# A nanobody against a RelE/ParE family toxin

The starting design is a nanobody set against a type II toxin-antitoxin system RelE/ParE family toxin from Pseudonocardiaceae. Structures and binding outcomes here are all computer predictions, with nothing measured.

Target: MGYRVIVHDEVRQIAATLPKAALTSFNEALTVLELTPRNGELLNPAKPDGVWELLFHGGRGRLFYLIIEHAVEVHAVDAQHIG

Starting design: DVQLVESGGGSVQAGGSLRLSCAASGKTSSIFAMGWFRQAPGKEREGVAAGFPASGRTYYADSVKGRFTVSLDNAENTVYLQMNSLKPEDTALYYCAATVLLSGYVDPDDRLDYWGQGTQVTVSS

This is the structural model for those sequences.
Amino acid sequence: MGYRVIVHDEVRQIAATLPKAALTSFNEALTVLELTPRNGELLNPAKPDGVWELLFHGGRGRLFYLIIEHAVEVHAVDAQHIG
Amino acid sequence: DVQLVESGGGSVQAGGSLRLSCAASGKTSSIFAMGWFRQAPGKEREGVAAGFPASGRTYYADSVKGRFTVSLDNAENTVYLQMNSLKPEDTALYYCAATVLLSGYVDPDDRLDYWGQGTQVTVSS
Repeated sequence: MGYRVIVHDEVRQIAATLPKAALTSFNEALTVLELTPRNGELLNPAKPDGVWELLFHGGRGRLFYLIIEHAVEVHAVDAQHIG
Repeated sequence: DVQLVESGGGSVQAGGSLRLSCAASGKTSSIFAMGWFRQAPGKEREGVAAGFPASGRTYYADSVKGRFTVSLDNAENTVYLQMNSLKPEDTALYYCAATVLLSGYVDPDDRLDYWGQGTQVTVSS
């Protein structure tokens, strides 16, 4: 299968507040992380094991995550949404 | 439930093209995502490409970007994978998959995945 996506509690809490269109786009983003997590942007290119960002909801949402390659896992660790 | 039927696999020379099709039937209005996975002998299954019926957006694995194109026909509930510039390393059993969300929320464990039987693609050098 693809990567196992582990959604941390901080992200779950934000997702629970999303309106329907944002939640649909958020779920698409999680599916992208399962399949092809490098479709996002590595925030600091000098830290290849660092934090990635994938935008959702037309850029109004930001999903922050780590790729743990040896475990074939992606950890969604933070999110922001501006309404 | 959802049933998936793949077609279009075969053998081609390196540099050639193939087009895979996956027709979905059953409760297809509930499909959140459709996509393609592949598995080569002795390797783990990997994601290749995905499409989202509601948004029309598509995404690709790095290894196939620029060569493969996924497209959706929502009226026919069919996903296609156009594979161009094929390489021997693309040789694999290609599976169509569909995802249905049970809750509409963030928990990846709260969903159903449906799989086709797979169609073989063989690329000779």

Numbering runs sequentially along each chain, without an antibody scheme.

The binder sits against a target helix. F32 in CDR1 covers target N27 and E28, while CDR2 gathers F52, S55, R57 and Y59 around target E28, T31 and V32. CDR3 reaches target V7, F26 and L30 and forms salt bridges with R12 and E34. Framework residues meet target M1, L35 and N39.

Every substitution is in the binder, and each trial is compared with the running best.

## Trial 1

Q: What does Y105R do in CDR3?

A: Predicted binding is essentially unchanged. Tyrosine only grazes target N27 in this pose, as does arginine, so the starting design stays.

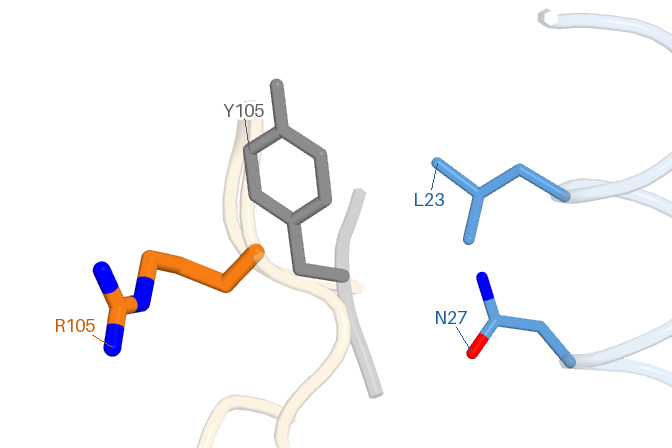
Y105R near target L23 and N27, with the old side chain gray, the new one orange and target residues blue. In every panel, a dashed line is a polar contact in that particular model; only those that persist from model to model count as bonds in the text.

## Trial 2

Q: How do F52A and Y59M fare together in CDR2?

A: The design ranks lower and is dropped. F52 lay against target E28, T31 and V32, and Y59 against V32. With both rings gone, no reliable pose emerges, and the two effects cannot be separated here.

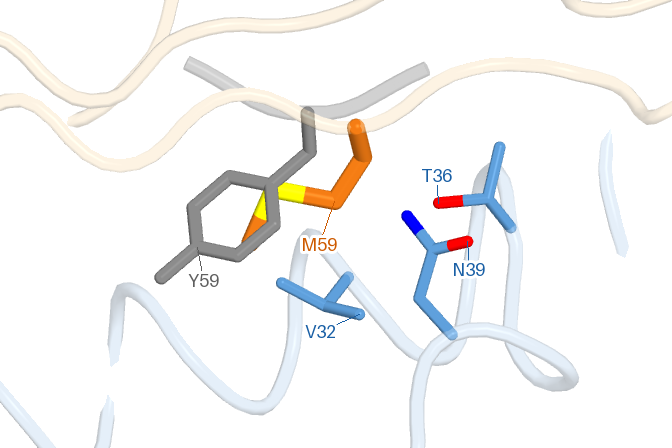
Y59M beside target V32, T36 and N39.

## Trial 3

Q: What about F52A alone?

A: It is inferior by the score, again without a dependable pose. Alanine's methyl group probably cannot cover the helix surface at target E28, T31 and V32 as the ring does. F52 stays.

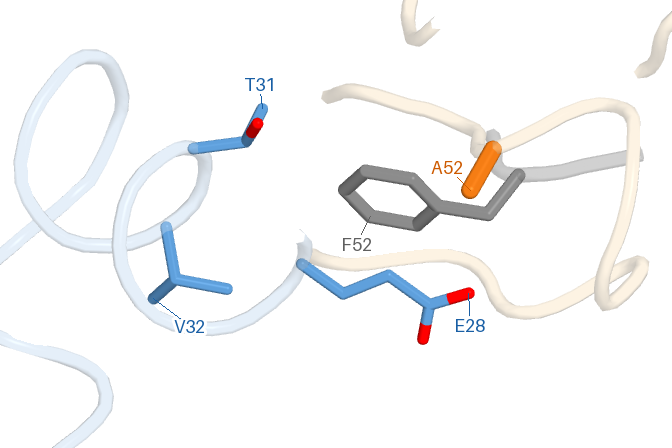
F52A beside target E28, T31 and V32.

## Trial 4

Q: What follows from A50V in CDR2?

A: The modelled interface improves. Alanine hardly reaches target L35, whereas valine rests against it, plausibly filling a small hydrophobic gap. Binder F37 also gains contact with target M1. This becomes the running best.

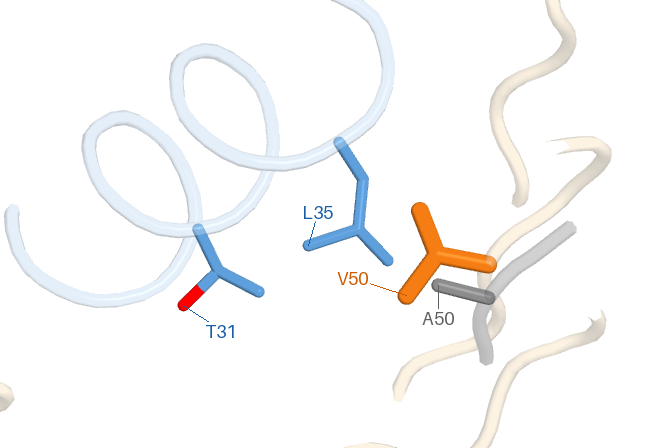
A50V beside target T31 and L35.

## Trial 5

Q: How does the combination of F52L, Y59F and D113N perform?

A: It ranks far lower and is discarded. Binder F52 covered the helix, Y59 touched target V32 and N39, and D113 in CDR3 touched M1. The variant has no trustworthy pose. Losing the F52 ring is a suspect, given trial 3, but no substitution is isolated.

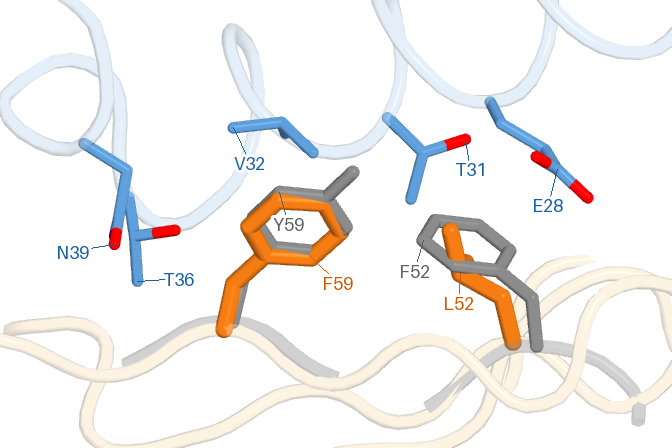
Y59F and F52L beside target E28, T31, V32, T36 and N39.

## Trial 6

Q: What happens with S55T in CDR2 plus G104T and D113K in CDR3?

A: Predicted binding is improved, and all three carry forward. T55 keeps the hydrogen bond to target E28 and adds packing there, while T104 preserves the backbone hydrogen bond to N27. Position 113 gains a salt bridge with target E34, a natural partner for lysine.

Elsewhere, binder R45, K65 and P108 gain contacts with target M1, N39 and V5 respectively, while V106 releases N27 and L30. The credit belongs to the set.

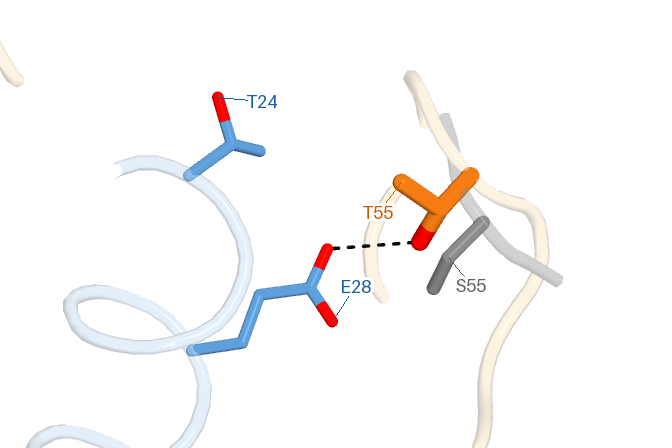
S55T beside target T24 and E28.

## Trial 7

Q: What is the effect of R111W in CDR3?

A: The ranking is about level. In the running best, arginine hydrogen-bonds to target N27 and T31. Tryptophan instead lies against N27 and L30, so packing may compensate for the lost polar bonds. R111 stays.

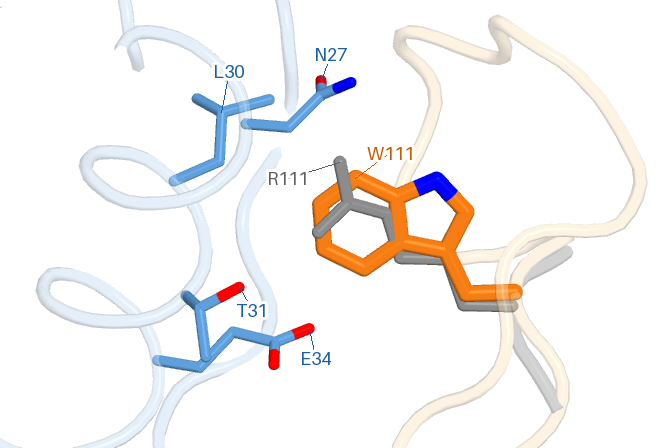
R111W beside target N27, L30, T31 and E34.

## Trial 8

Q: Where does L102R in CDR3 leave the design?

A: Predicted binding holds about steady. Neither leucine nor arginine makes lasting contact with the target, which likely explains the indifference. L102 remains.

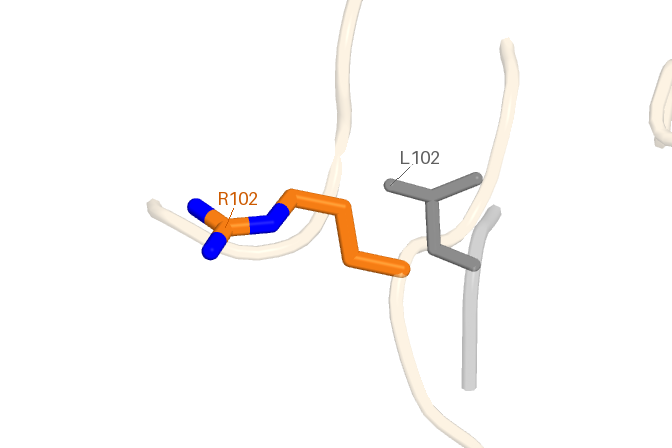
L102R, with no target residue close enough to draw.

## Trial 9

Q: What do T99V and D109E do together in CDR3?

A: The pair is superior by the score and joins the running best. T99 had no stable contact, but nonpolar valine meets target M1, a suitably greasy partner. The longer E109 keeps the salt bridge to target R4, and binder P108 gains contact with E34. Either substitution, or both, could be responsible.

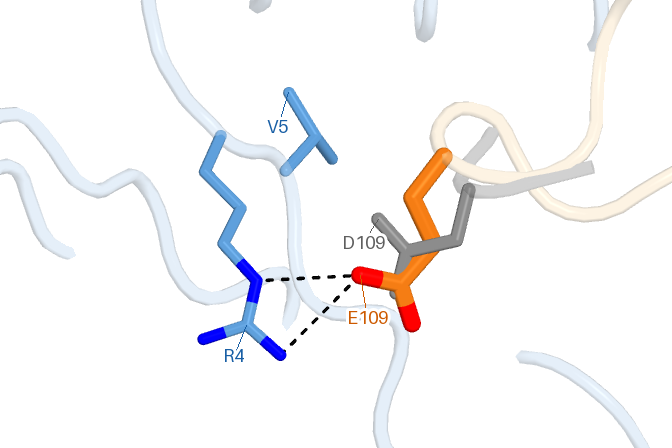
D109E beside target R4 and V5.

## Trial 10

Q: How does F52W compare in CDR2?

A: The modelled interface deteriorates sharply, so F52 stays. Tryptophan touches the same target residues, E28, T31 and V32. However, binder F37, T55 and P108 lose their packing against M1, E28 and V5, while R111 gains a salt bridge to E34. The larger ring may shift how the binder sits, though its own contacts do not explain the drop.

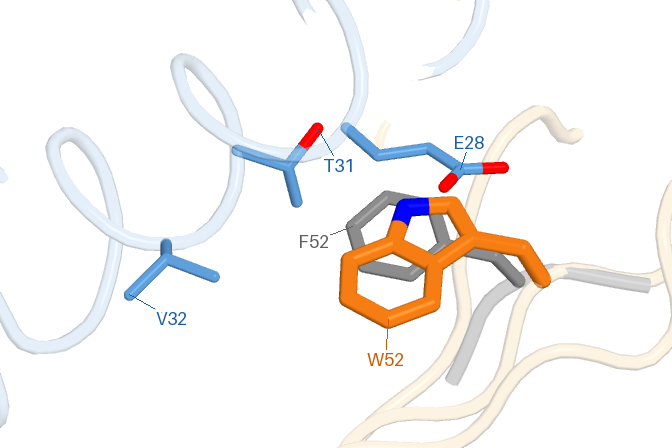
F52W beside target E28, T31 and V32.

## Trial 11

Q: What comes of S30G in CDR1?

A: Predicted binding is practically unchanged. Serine has no persistent target contact to lose, and glycine adds none. The running best stands.

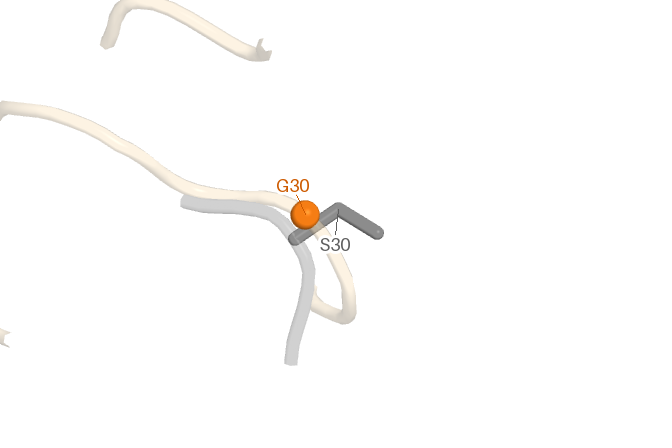
S30G, with no target residue near enough to show.

## Trial 12

Q: What does V106L do in CDR3?

A: It is expected to hurt considerably and is rejected. Valine has no steady contact in the running best, while leucine reaches target R12 and F26 and makes a backbone hydrogen bond to R12. Yet binder T104 loses its bond to N27, and P108 trades V5 and V7 for R4. Accommodating leucine seems to displace the loop.

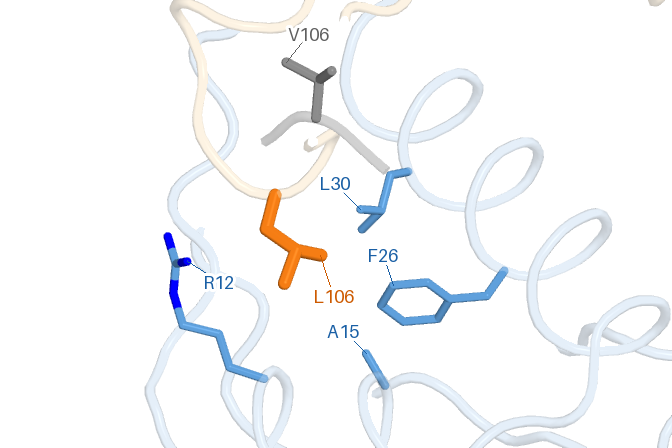
V106L near target R12, A15, F26 and L30, with the old binder laid onto the new pose.

## Trial 13

Q: How does T104V fare in CDR3?

A: It ranks much lower, so T104 stays. Valine retains the backbone hydrogen bond to target N27 and adds contact with L23. The substitution swaps a hydroxyl for a methyl at similar size, but the contacts leave the decline unexplained.

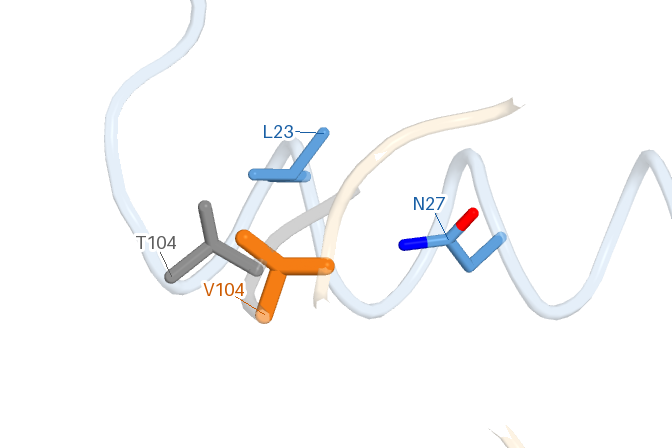
T104V beside target L23 and N27.

## Trial 14

Q: What happens when L102R and V106L are combined?

A: Predicted binding is greatly reduced, and the pair is dropped. R102 stays clear of the target, while L106 again engages R12 and F26. Binder T104 loses its bond to N27, and Y105 leaves F26. Trials 8 and 12 point to V106L as the likely cause.

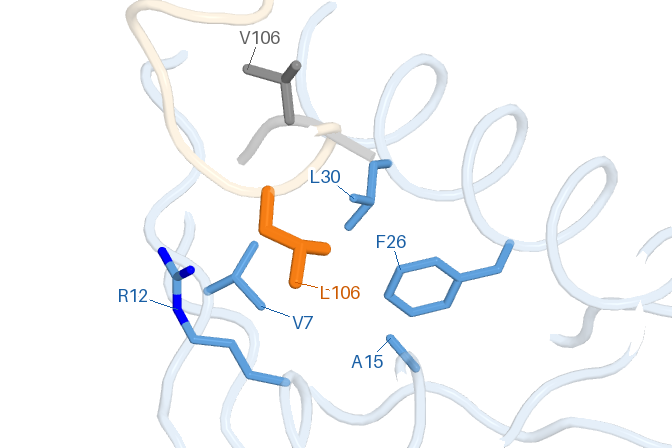
V106L near target V7, R12, A15, F26 and L30, with the old binder overlaid on the new pose.

## Trial 15

Q: What results from F32W in CDR1 with Y105F and R111T in CDR3?

A: The design is far inferior by the score and is set aside. W32 keeps the packing on target N27 and E28 and adds a hydrogen bond to T31. But where Y105 lay against target F26 and L30, F105 only brushes A15, L23 and N27. The short T111 gives up arginine's bonds to N27 and T31. These losses may outweigh the gain, though no single substitution can be blamed.

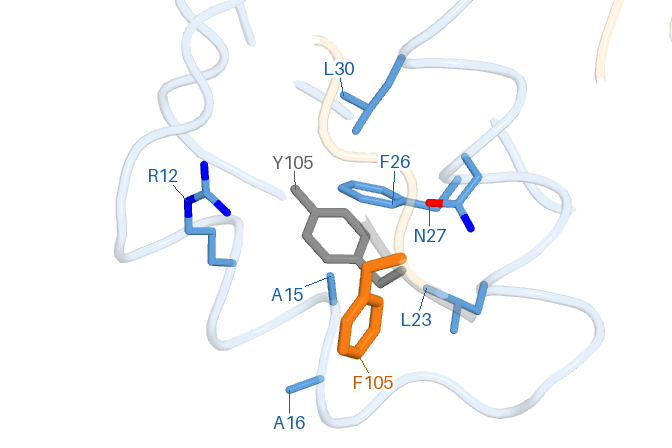
Y105F among target R12, A15, A16, L23, F26, N27 and L30.

## Trial 16

Q: What is the outcome of Y105D in CDR3?

A: The modelled interface deteriorates greatly, so Y105 stays. Aspartate forms a salt bridge with target R12 but abandons F26 and L30, and binder T104 loses its bond to N27. The charge pair apparently cannot replace that hydrophobic packing. Y105R was tolerated in trial 1, when tyrosine did not yet make those contacts.

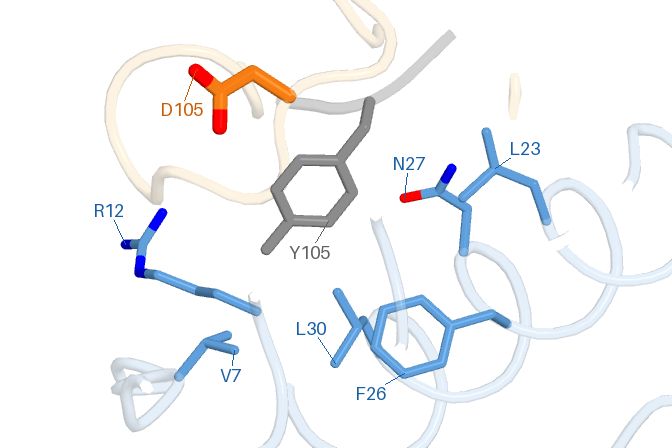
Y105D among target V7, R12, L23, F26, N27 and L30.

## Trial 17

Q: How does R111E perform in CDR3?

A: It ranks far lower and is not kept. The hydrogen bonds to target N27 and T31 vanish, and glutamate sits close to the likewise negative E34. Binder Y105 and P108 also lose contact with L30. Since uncharged tryptophan was tolerated here, repulsion is a plausible cause.

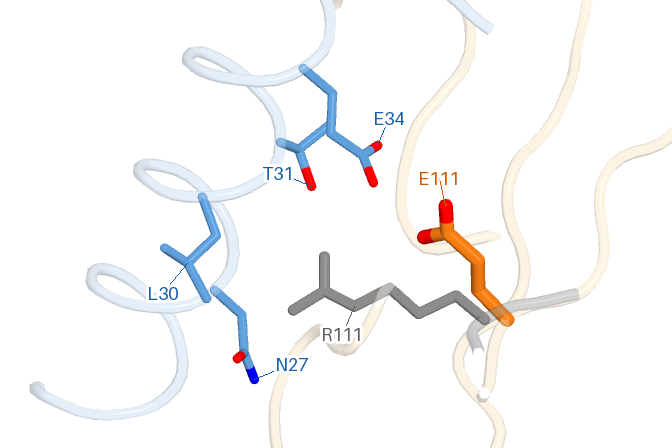
R111E beside target N27, L30, T31 and E34.

## What the target wants

The best design overall comes from trial 9 and carries A50V, S55T, T99V, G104T, D109E and D113K. It ranks far above the start, with a confidently predicted interface.

Final design: DVQLVESGGGSVQAGGSLRLSCAASGKTSSIFAMGWFRQAPGKEREGVAVGFPATGRTYYADSVKGRFTVSLDNAENTVYLQMNSLKPEDTALYYCAAVVLLSTYVDPEDRLKYWGQGTQVTVSS

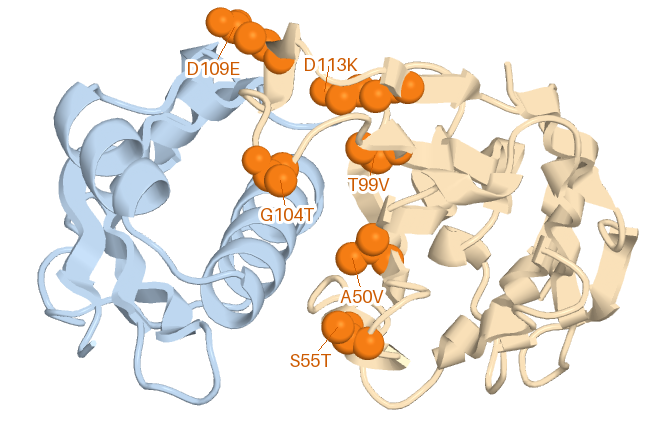
The final complex, with the target pale blue, the binder pale orange and side chains that differ from the start as orange spheres.

The predictions favor closely fitted nonpolar side chains along the target helix: binder F52 over T31 and V32, V50 against L35, and Y105 against F26 and L30. Binder F37, V99 and W115 surround target M1, while P108 covers V5 and V7.

Around this packing, the favored design complements the target's charges. Binder R57 and K113 meet E28 and E34, and D107 and E109 meet R12 and R4. Binder T55 hydrogen-bonds to E28, and T104 and R111 to N27. Several of these residues were never varied alone, so their individual worth is uncertain. Binder positions 30 and 102 tolerate the changes tried.

The predictions argue against shrinking or enlarging F52, and against valine at 104, leucine at 106 and acidic side chains at 105 or 111. A new contact is not expected to help when it costs CDR3 its established hold on the target.